Design review of a nanobody against a flavodoxin-like fold protein

The target was a flavodoxin-like fold domain-containing protein from Alphaproteobacteria.

Target sequence: MPHLLLVAAHPDPDSFTLALARRMAAAATAAGATVTFHDLYRTAFDPRLTVAEARGQPSDDPLVKAHIHDLVTADALIVLHPNWWGGPPALLKGWIDRVFAPGAAYDFEKKIDEGGLPIPLLRTRAALIVNTSNTAEAREATVFGDPLERMWRDCLLGFCGVQGIDRWVLRIIATSTPEQRAAWLSDAECRVMALLQALTSPRPA

Starting nanobody, numbered sequentially along the chain: QVQLQESGGGLVQAGGSLRLSCAVSGITFSDYTMYWYRQAPGKQRELVAIIFPAGLIMYADSAKGRFTISRDNTKNTVYLQMDNLKPEDTAVYYCNARRGRTKYWGQGTQVTVSS

In silico complex, binder last:
């Protein structure tokens, strides 16, 4: 039975971001996955990296430890958040800072002659990043350079060893119609099914 | 049994090119991060290049602009194309495969660059 970690970050529980997250969690559960759902703004998660953690020491916060455990044991990861200033919300960024910890998600070679190059540690086989956005596609791609694509695909998930990285951007939320939102919710269910099917694909000989 | 077999080494004149291959069996190759390392006589082993499962690539400063790492998941093989070779590139070249804390090493292939 696959284990899905689903993380959502939006302060408004009635946001479309959370509507997508709830639909995806329900679809995964109905398909037989074990779902761990972190609706971050409804938790007591503290986004502030401590001095000890910044120096590479393990967190002593039980909630941070629990979230790390959920990340390293998950077969698949879904993360949903709005595009705010080309980045995630502050709480989600803090979650990344504390949960993608050295010794859990990545490490580095300690020898001086191999200095600073990464050892990815995640065994997650598939990830889906879902962004809700009010930025037009052309402006994002050609003016801003799509910093969320660089951050998620390369700087975080690829760096930590995740193979199957997909990203889905829904725009423009602010001017969307009820019909478009219904279609996006239906698409969300299909994307969960595709993600779970990717986990059951035969391995190469 | 997991096997990593390097090939493509040899003697080449300065300014020349070589293409190293590392054929991998016994693992799900597409899940692994692949590394090339090298070790010259009397020196510590040093990293040359990394290719991650999702395709991200990193190079050591000594390799940038001259070496190209690539992988073919259908052939379970990682490559190192080495251009504009210099005598200081003379070393045994090793491939290394990692996933999580699991790691495997190849036996190495000798590259000798004559002046």
């Amino acid at each position: 039975m696959p284990h899905l970690l689903l993380v959502a970050a939006h302060p408004d529980p009635d946001s479309f971001t959370l509507a997508l997250a709830r639909r995806m969690a329900a679809a995964a559960t109905a398909a037989g996955a074990t779902v761990t759902f972190h609706d971050l703004y409804r938790t007591a998660f503290d986004p502030r990296l401590t001095v000890a953690e910044a120096r590479g020491q393990p967190s002593d916060d039980p909630l941070v430890k629990a979230h790390i455990h959920d990340l390293v044991t998950a077969d698949a990861l879904i993360v949903l958040h709005p595009n705010w200033w080309g980045g995630p919300p502050a709480l989600l960024k803090g979650w990344i800072d504390r949960v993608f910890a050295p010794g859990a998600a990545y490490d580095f070679e300690k020898k001086i002659d191999e200095g600073g190059l990464p050892i990815p540690l995640l065994r997650t086989r598939a990830a889906l990043i879902v962004n809700t956005s009010n930025t037009a596609e052309a402006r994002e791609a050609t003016v801003f350079g799509d910093p969320l694509e660089r951050m998620w695909r390369d700087c975080l998930l690829g760096f930590c060893g995740v193979q199957g990285i997909d990203r889905w951007v829904l725009r423009i939320i602010a001017t969307s119609t009820p019909e478009q939102r219904a279609a996006w919710l239906s698409d969300a269910e299909c994307r969960v099914m595709a993600l779970l099917q990717a986990l059951t694909s035969p391995r190469p000989a | 049994q997991v096997q990593l077999q390097e090939s493509g080494g040899g003697l080449v004149q300065a300014g020349g090119s070589l293409r190293l291959s590392c054929a991998v069996s016994g693992i799900t190759f597409s899940d692994y991060t692949m590394y090339w390392y090298r070790q010259a006589p009397g020196k510590q082993r040093e990293l040359v290049a990394i290719i991650f499962p999702a395709g991200l690539i990193m190079y050591a400063d000594s390799a940038k602009g001259r070496f190209t790492i690539s992988r073919d998941n259908t052939k379970n093989t990682v490559y190192l194309q080495m251009d504009n070779l210099k005598p200081e590139d003379t070393a045994v070249y090793y491939c290394n495969a990692r996933r999580g804390r699991t790691k495997y090493w190849g036996q190495g292939t000798q590259v000798t660059v004559s002046s």

All structures and outcomes here came from computed predictions, with no affinities measured.

The first variant was P53Y, in the binder's CDR2, where Pro53 rested against Gly161 and Gln163 in a target loop. The prediction was that P53Y greatly weakened binding relative to the starting design, which remained the running best. No reliable pose emerged. Proline is compact and stiffens the backbone, so tyrosine may have both crowded the site and loosened CDR2.

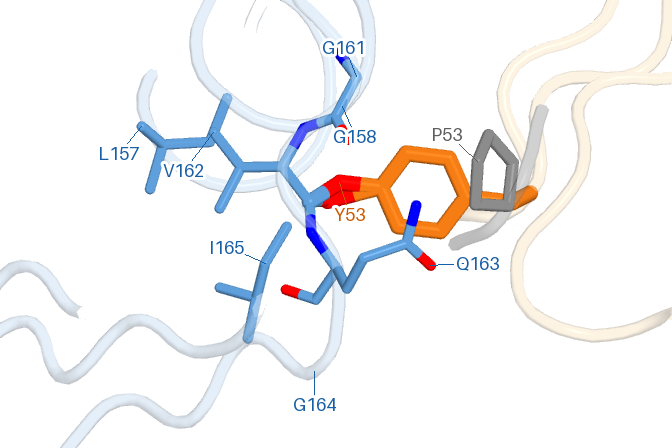
P53Y near target Gly161 and Gln163, with the old side chain gray, the new one orange and target residues blue. Throughout, dashed lines are the polar contacts of just the one model drawn; a bond that most other predictions lack is treated as absent in the text.

G100F added an aromatic ring in CDR3, where the binder's Gly100 only grazed target Pro120 and Leu121. With this mutation, the binder was expected to bind far less strongly. The model could not place it with confidence. A rigid ring that branches close to the backbone may have been hard to accommodate here.

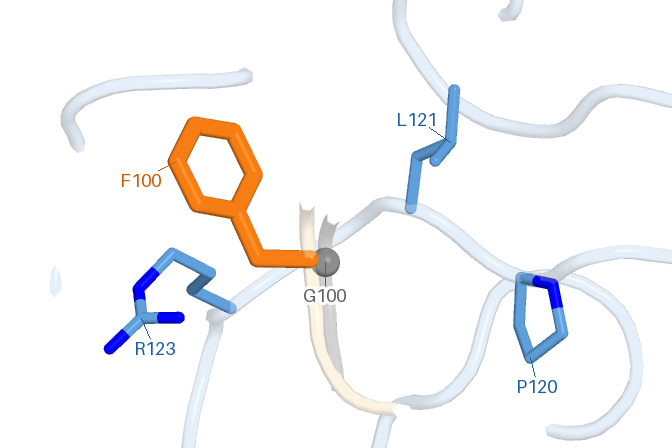
G100F laid onto the earlier design's pose, beside target Pro120, Leu121 and Arg123.

F52L and A54P came together in CDR2. The binder's Phe52 lay against target Pro118, Pro120 and Phe159, while Ala54 brushed Gly158, Val162, Gln163 and Ile165. Due to the pair, the predicted interaction was severely undermined, and no dependable pose remained. Leucine may have covered the hydrophobic patch less well, or proline may have distorted the loop; the two effects could not be separated.

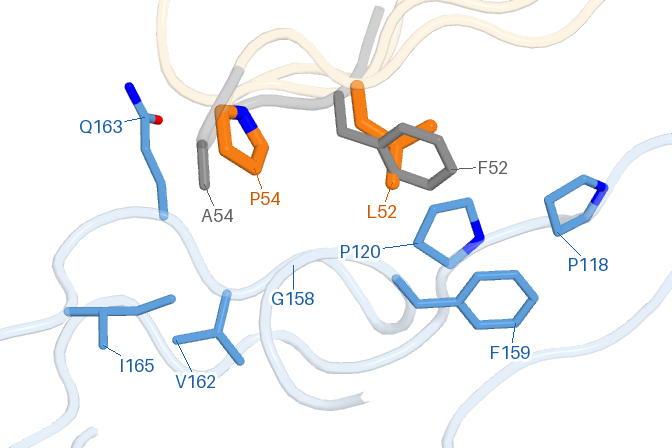
F52L and A54P, with target Pro118, Pro120, Phe159 and Gln163.

I50S replaced the CDR2 isoleucine that packed against Leu117 and Pro118 on a target strand. For the modelled complex, this was a strongly affinity-reducing change that left the docking uncertain. Small, polar serine probably could not supply the hydrocarbon surface those two residues called for.

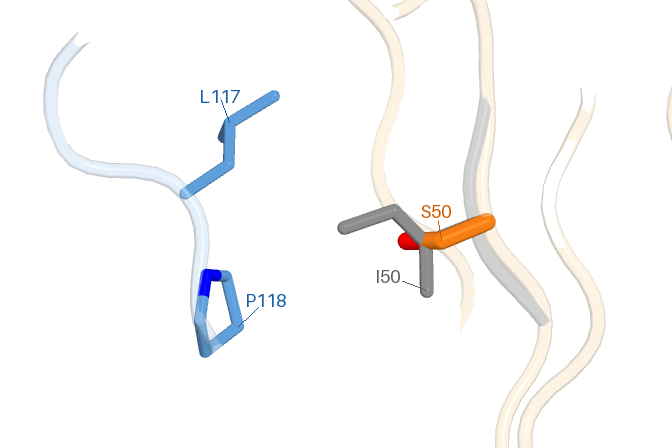
I50S laid onto the earlier design's pose, next to target Leu117 and Pro118.

Y35N altered CDR1, where the binder's Tyr35 hydrogen-bonded to the backbone of target Pro118. According to the model, Y35N likely diminished binding by a wide margin, with no trustworthy pose. Asparagine can form hydrogen bonds, but was probably too short to make this one.

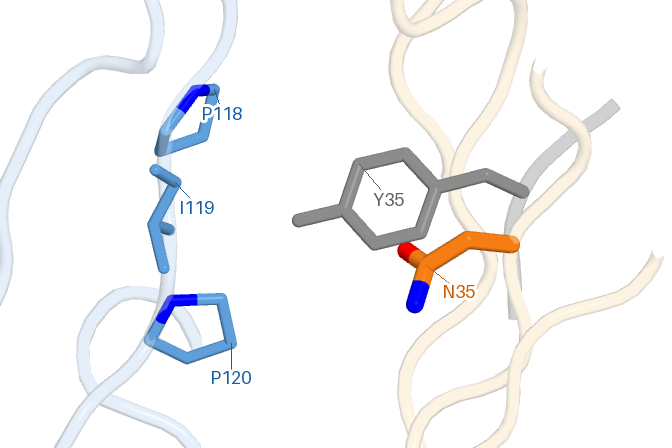
Y35N beside target Pro118, Ile119 and Pro120.

Y35R put a long, charged donor in place of the same tyrosine and its bond to target Pro118. The computed result was that Y35R weakened binding sharply, again without a settled pose. Reach alone was apparently insufficient, perhaps because arginine was flexible and brought charge to a largely nonpolar strand.

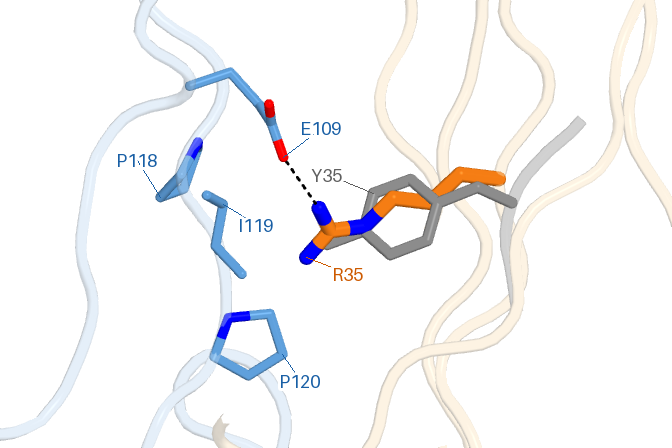
Y35R with target Glu109 and Pro118 through Pro120.

L56I changed the CDR2 leucine that lightly touched Asp154, Gly158 and Phe159 in a helical part of the target. Edited this way, the nanobody was predicted to bind much less strongly and had no convincing placement. Isoleucine branches nearer the backbone, but such light contacts did not explain so large a loss.

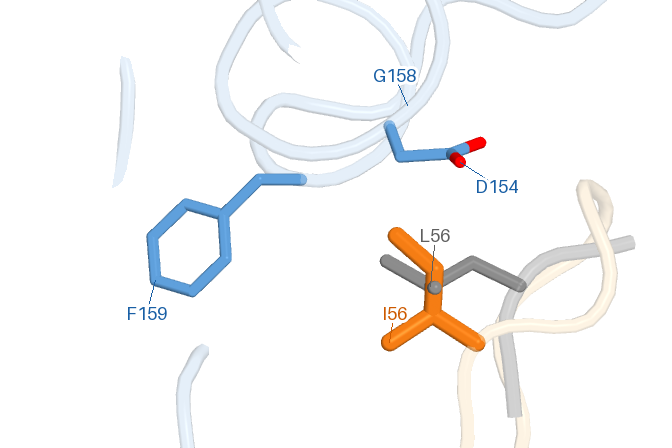
L56I near target Asp154, Gly158 and Phe159.

Y35W offered a larger aromatic in place of Tyr35, the binder's link to the backbone of target Pro118. With tryptophan there, the modelled interaction was badly undermined and the pose was unresolved. Taken together, the three substitutions suggested that the site needed tyrosine's particular shape and the position of its hydroxyl.

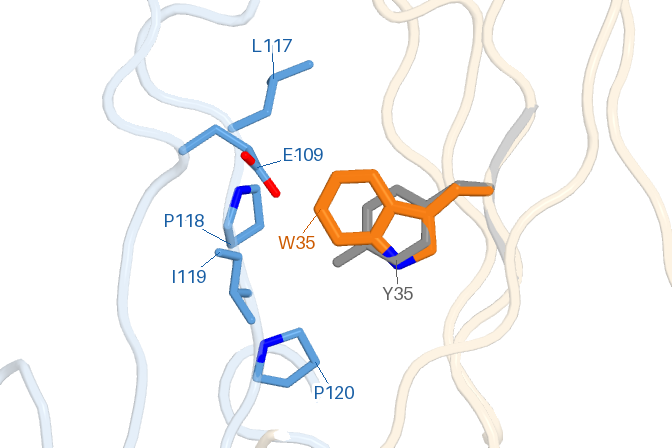
Y35W laid onto the earlier design's pose, with target Glu109 and Leu117 through Pro120.

T28Y and R99Y were combined in one variant. Thr28 in CDR1 skimmed Arg203 and Pro204 near the target's C-terminus. Arg99 in CDR3 hydrogen-bonded to the backbone of target Arg123, but sat close to the like charges of Arg123 and Arg125. The pair was predicted to be affinity-enhancing, and became the running best. Tyr28 packed against Arg203 and Pro204, while Tyr99 lay against Arg123 and hydrogen-bonded to it, including to its backbone. The binder's Asp31 also gained a salt bridge to target Arg203. Added packing and relief of charge repulsion were both plausible causes, but neither mutation was tested alone.

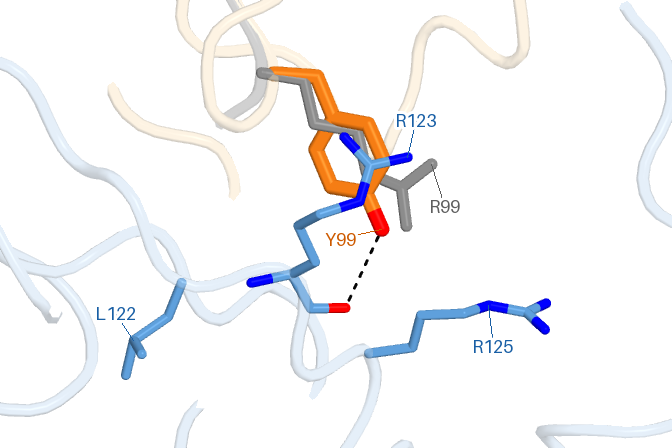
R99Y beside target Leu122, Arg123 and Arg125.

R101M, made on this new background, replaced a CDR3 arginine that hydrogen-bonded to the backbone of target Gly103 and leaned on Leu121. The model indicated that R101M likely diminished binding severely, and it found no credible pose. Methionine retained a long nonpolar chain, so the missing charged, hydrogen-bonding tip was the probable cause.

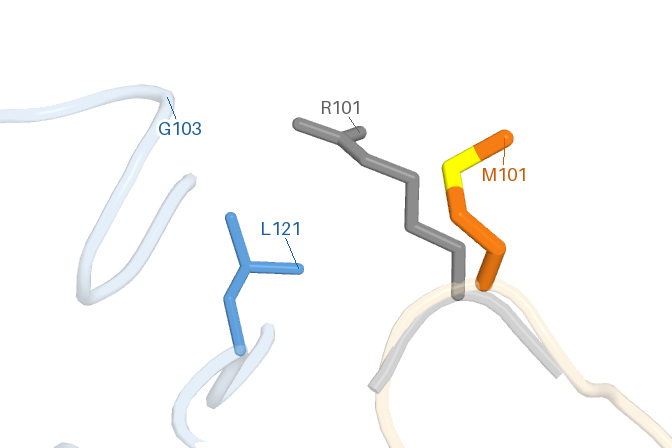
R101M laid onto the earlier design's pose, with target Gly103 and Leu121.

R98K kept the positive charge at CDR3 position 98, where arginine formed a salt bridge with target Glu109 and packed against Ile119. The forecast was that R98K weakened binding greatly, leaving no secure placement. Charge alone seemed inadequate; arginine's longer reach and flat guanidinium group may have been needed to serve both partners.

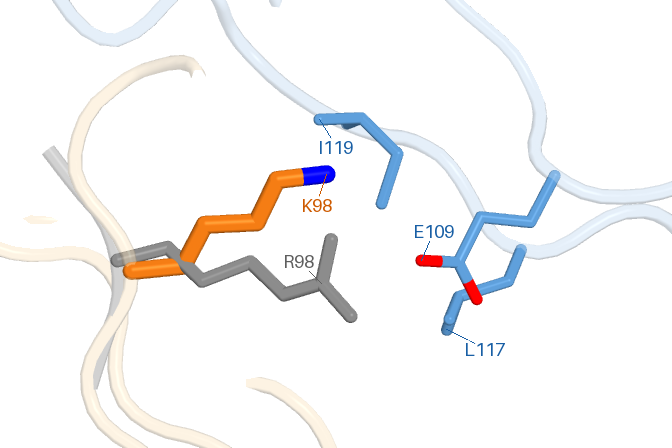
R98K laid onto the earlier design's pose, with target Glu109, Leu117 and Ile119.

R98L swapped the same arginine, partner to target Glu109 and Ile119, for an uncharged side chain. With leucine, the binder was expected to bind less strongly, and the running best stood. The pose shifted, and Leu98 met target Pro120 instead. The binder's Ile27 reached Pro202, its Tyr32 reached Gln163, and its Asp31 paired with Arg153. However, binder Thr33 left Pro120, and both Tyr35 and Phe52 lost their contacts with Pro118. As with lysine, the result suggested that arginine helped hold the original orientation.

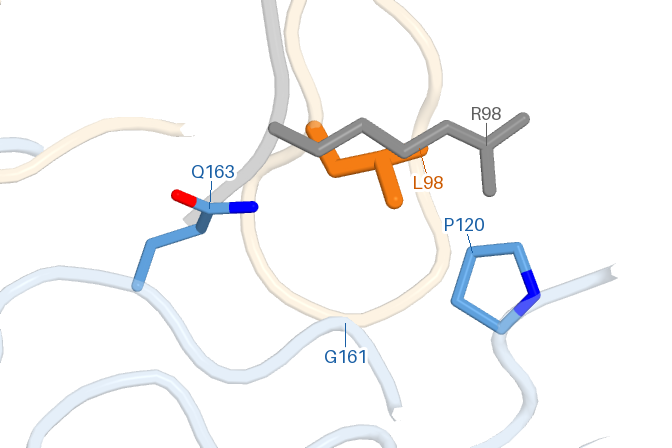
R98L with the old binder laid onto the new pose, near target Pro120, Gly161 and Gln163.

T33S and L56F were tried together. The binder's Thr33 in CDR1 sat against target Pro120, and its Leu56 now packed on Asp154 and Phe159. Owing to these mutations, the computed interaction was heavily undermined, with no reliable structure. Losing threonine's methyl group, crowding the target helix with a ring, or both could have been responsible.

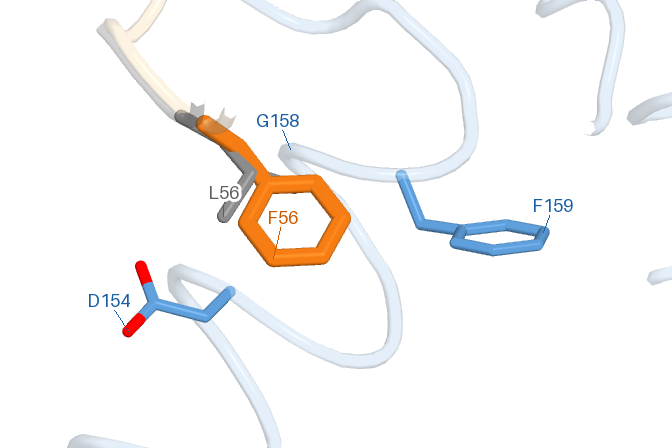
L56F beside target Asp154, Gly158 and Phe159.

Y28W enlarged the CDR1 aromatic that rested on target Arg203 and Pro204. In the modelled complex this was an affinity-enhancing change, and it was carried forward as the running best. Trp28 kept both contacts and added Pro202, while the binder's Arg101 gained a salt bridge to target Asp107. The broader ring probably covered more of this proline-rich tail, although the distant salt bridge may also have contributed.

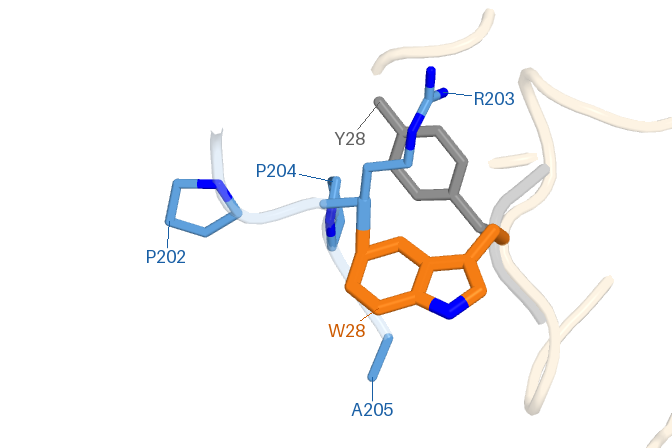
Y28W against target Pro202, Arg203, Pro204 and Ala205.

G100R returned to the CDR3 glycine, which made only glancing contact with target Ile119, Pro120, Leu121 and Arg123. By the model's account, G100R likely enhanced binding, and it joined the running best. Arg100 hydrogen-bonded to the backbone of Leu121 and packed against Leu121 and Arg123. The binder's Lys103 gained a salt bridge to target Glu109, while Tyr99 lost its packing on Arg123 and a hydrogen bond to that residue's backbone. Unlike the phenylalanine tried on the starting design, arginine could bend along the surface and donate a hydrogen bond, which may have outweighed the nearby positive charge.

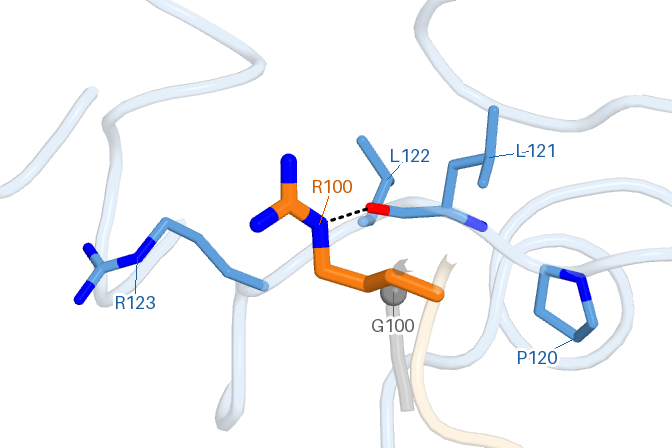
G100R with target Pro120, Leu121, Leu122 and Arg123.

T33W placed a large ring in CDR1, where the binder's Thr33 by then only just reached target Pro120. The prediction was that T33W weakened binding drastically, and no believable pose was found. Light contact evidently did not guarantee spare room, and tryptophan probably crowded the center of the interface.

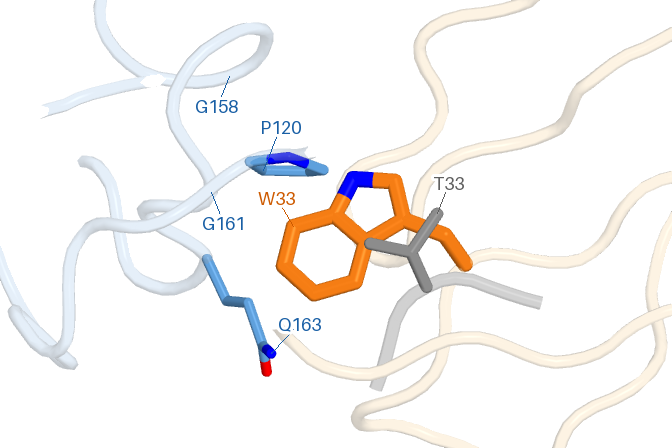
T33W near target Pro120, Gly158, Gly161 and Gln163.

G26A and D31G both changed CDR1. The binder's Gly26 grazed target Ala205, and its Asp31 formed salt bridges with Arg125 and Arg203. With both mutations, the nanobody was expected to bind about as strongly, so the running best was kept. Ala26 made no consistent contact, and Gly31 merely brushed target Gln163 and Pro204. The binder's Tyr32 and Tyr99 gained packing on Pro204, while its Ala54 lost packing on Gln163. The salt bridges may have been worth little, or the new packing may have offset their loss.

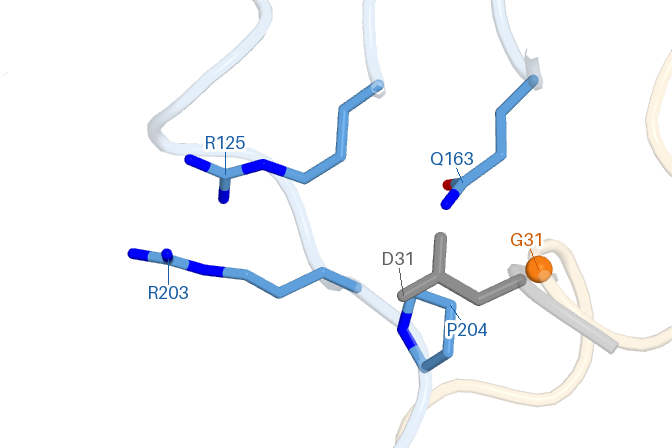
D31G with target Arg125, Gln163, Arg203 and Pro204.

The overall best design carried T28W, R99Y and G100R. It was predicted to bind far better than the start, with a confidently modelled interface.

Final sequence: QVQLQESGGGLVQAGGSLRLSCAVSGIWFSDYTMYWYRQAPGKQRELVAIIFPAGLIMYADSAKGRFTISRDNTKNTVYLQMDNLKPEDTAVYYCNARYRRTKYWGQGTQVTVSS

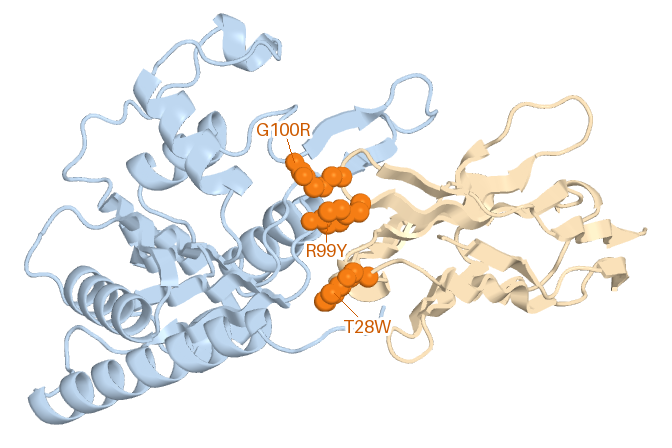
The whole final complex, with the target pale blue, the binder pale orange and side chains that differ from the start as orange spheres.

The predictions favored a close hydrophobic fit around the target strand from Leu117 to Pro120. On the binder, that meant tyrosine at 35 for the Pro118 backbone bond, isoleucine at 50, and Phe52 spanning Pro118, Pro120 and Phe159, although Phe52 was only changed as part of a pair. Binder Tyr37, Leu47 and Met58 completed this patch but were never varied. Nearby, the model preferred compact residues at 33 and 53, and leucine at 56 against the target helix.

In CDR3, the predictions favored arginine at 98 for target Glu109 and Ile119, at 100 for the Leu121 backbone, and at 101 for Asp107 and Leu121, with binder Lys103 also meeting Glu109. At the edge, they favored tryptophan at 28 against target Arg203. Neutral tyrosine at 99 was supported only in combination, and Asp31 appeared dispensable in the one paired test. The changes to avoid were bulky rings at 33, 53 and 100, loss of hydrophobic bulk at 50, and replacement of Tyr35, Arg98 or Arg101. Even conservative swaps such as L56I and R98K carried large predicted costs.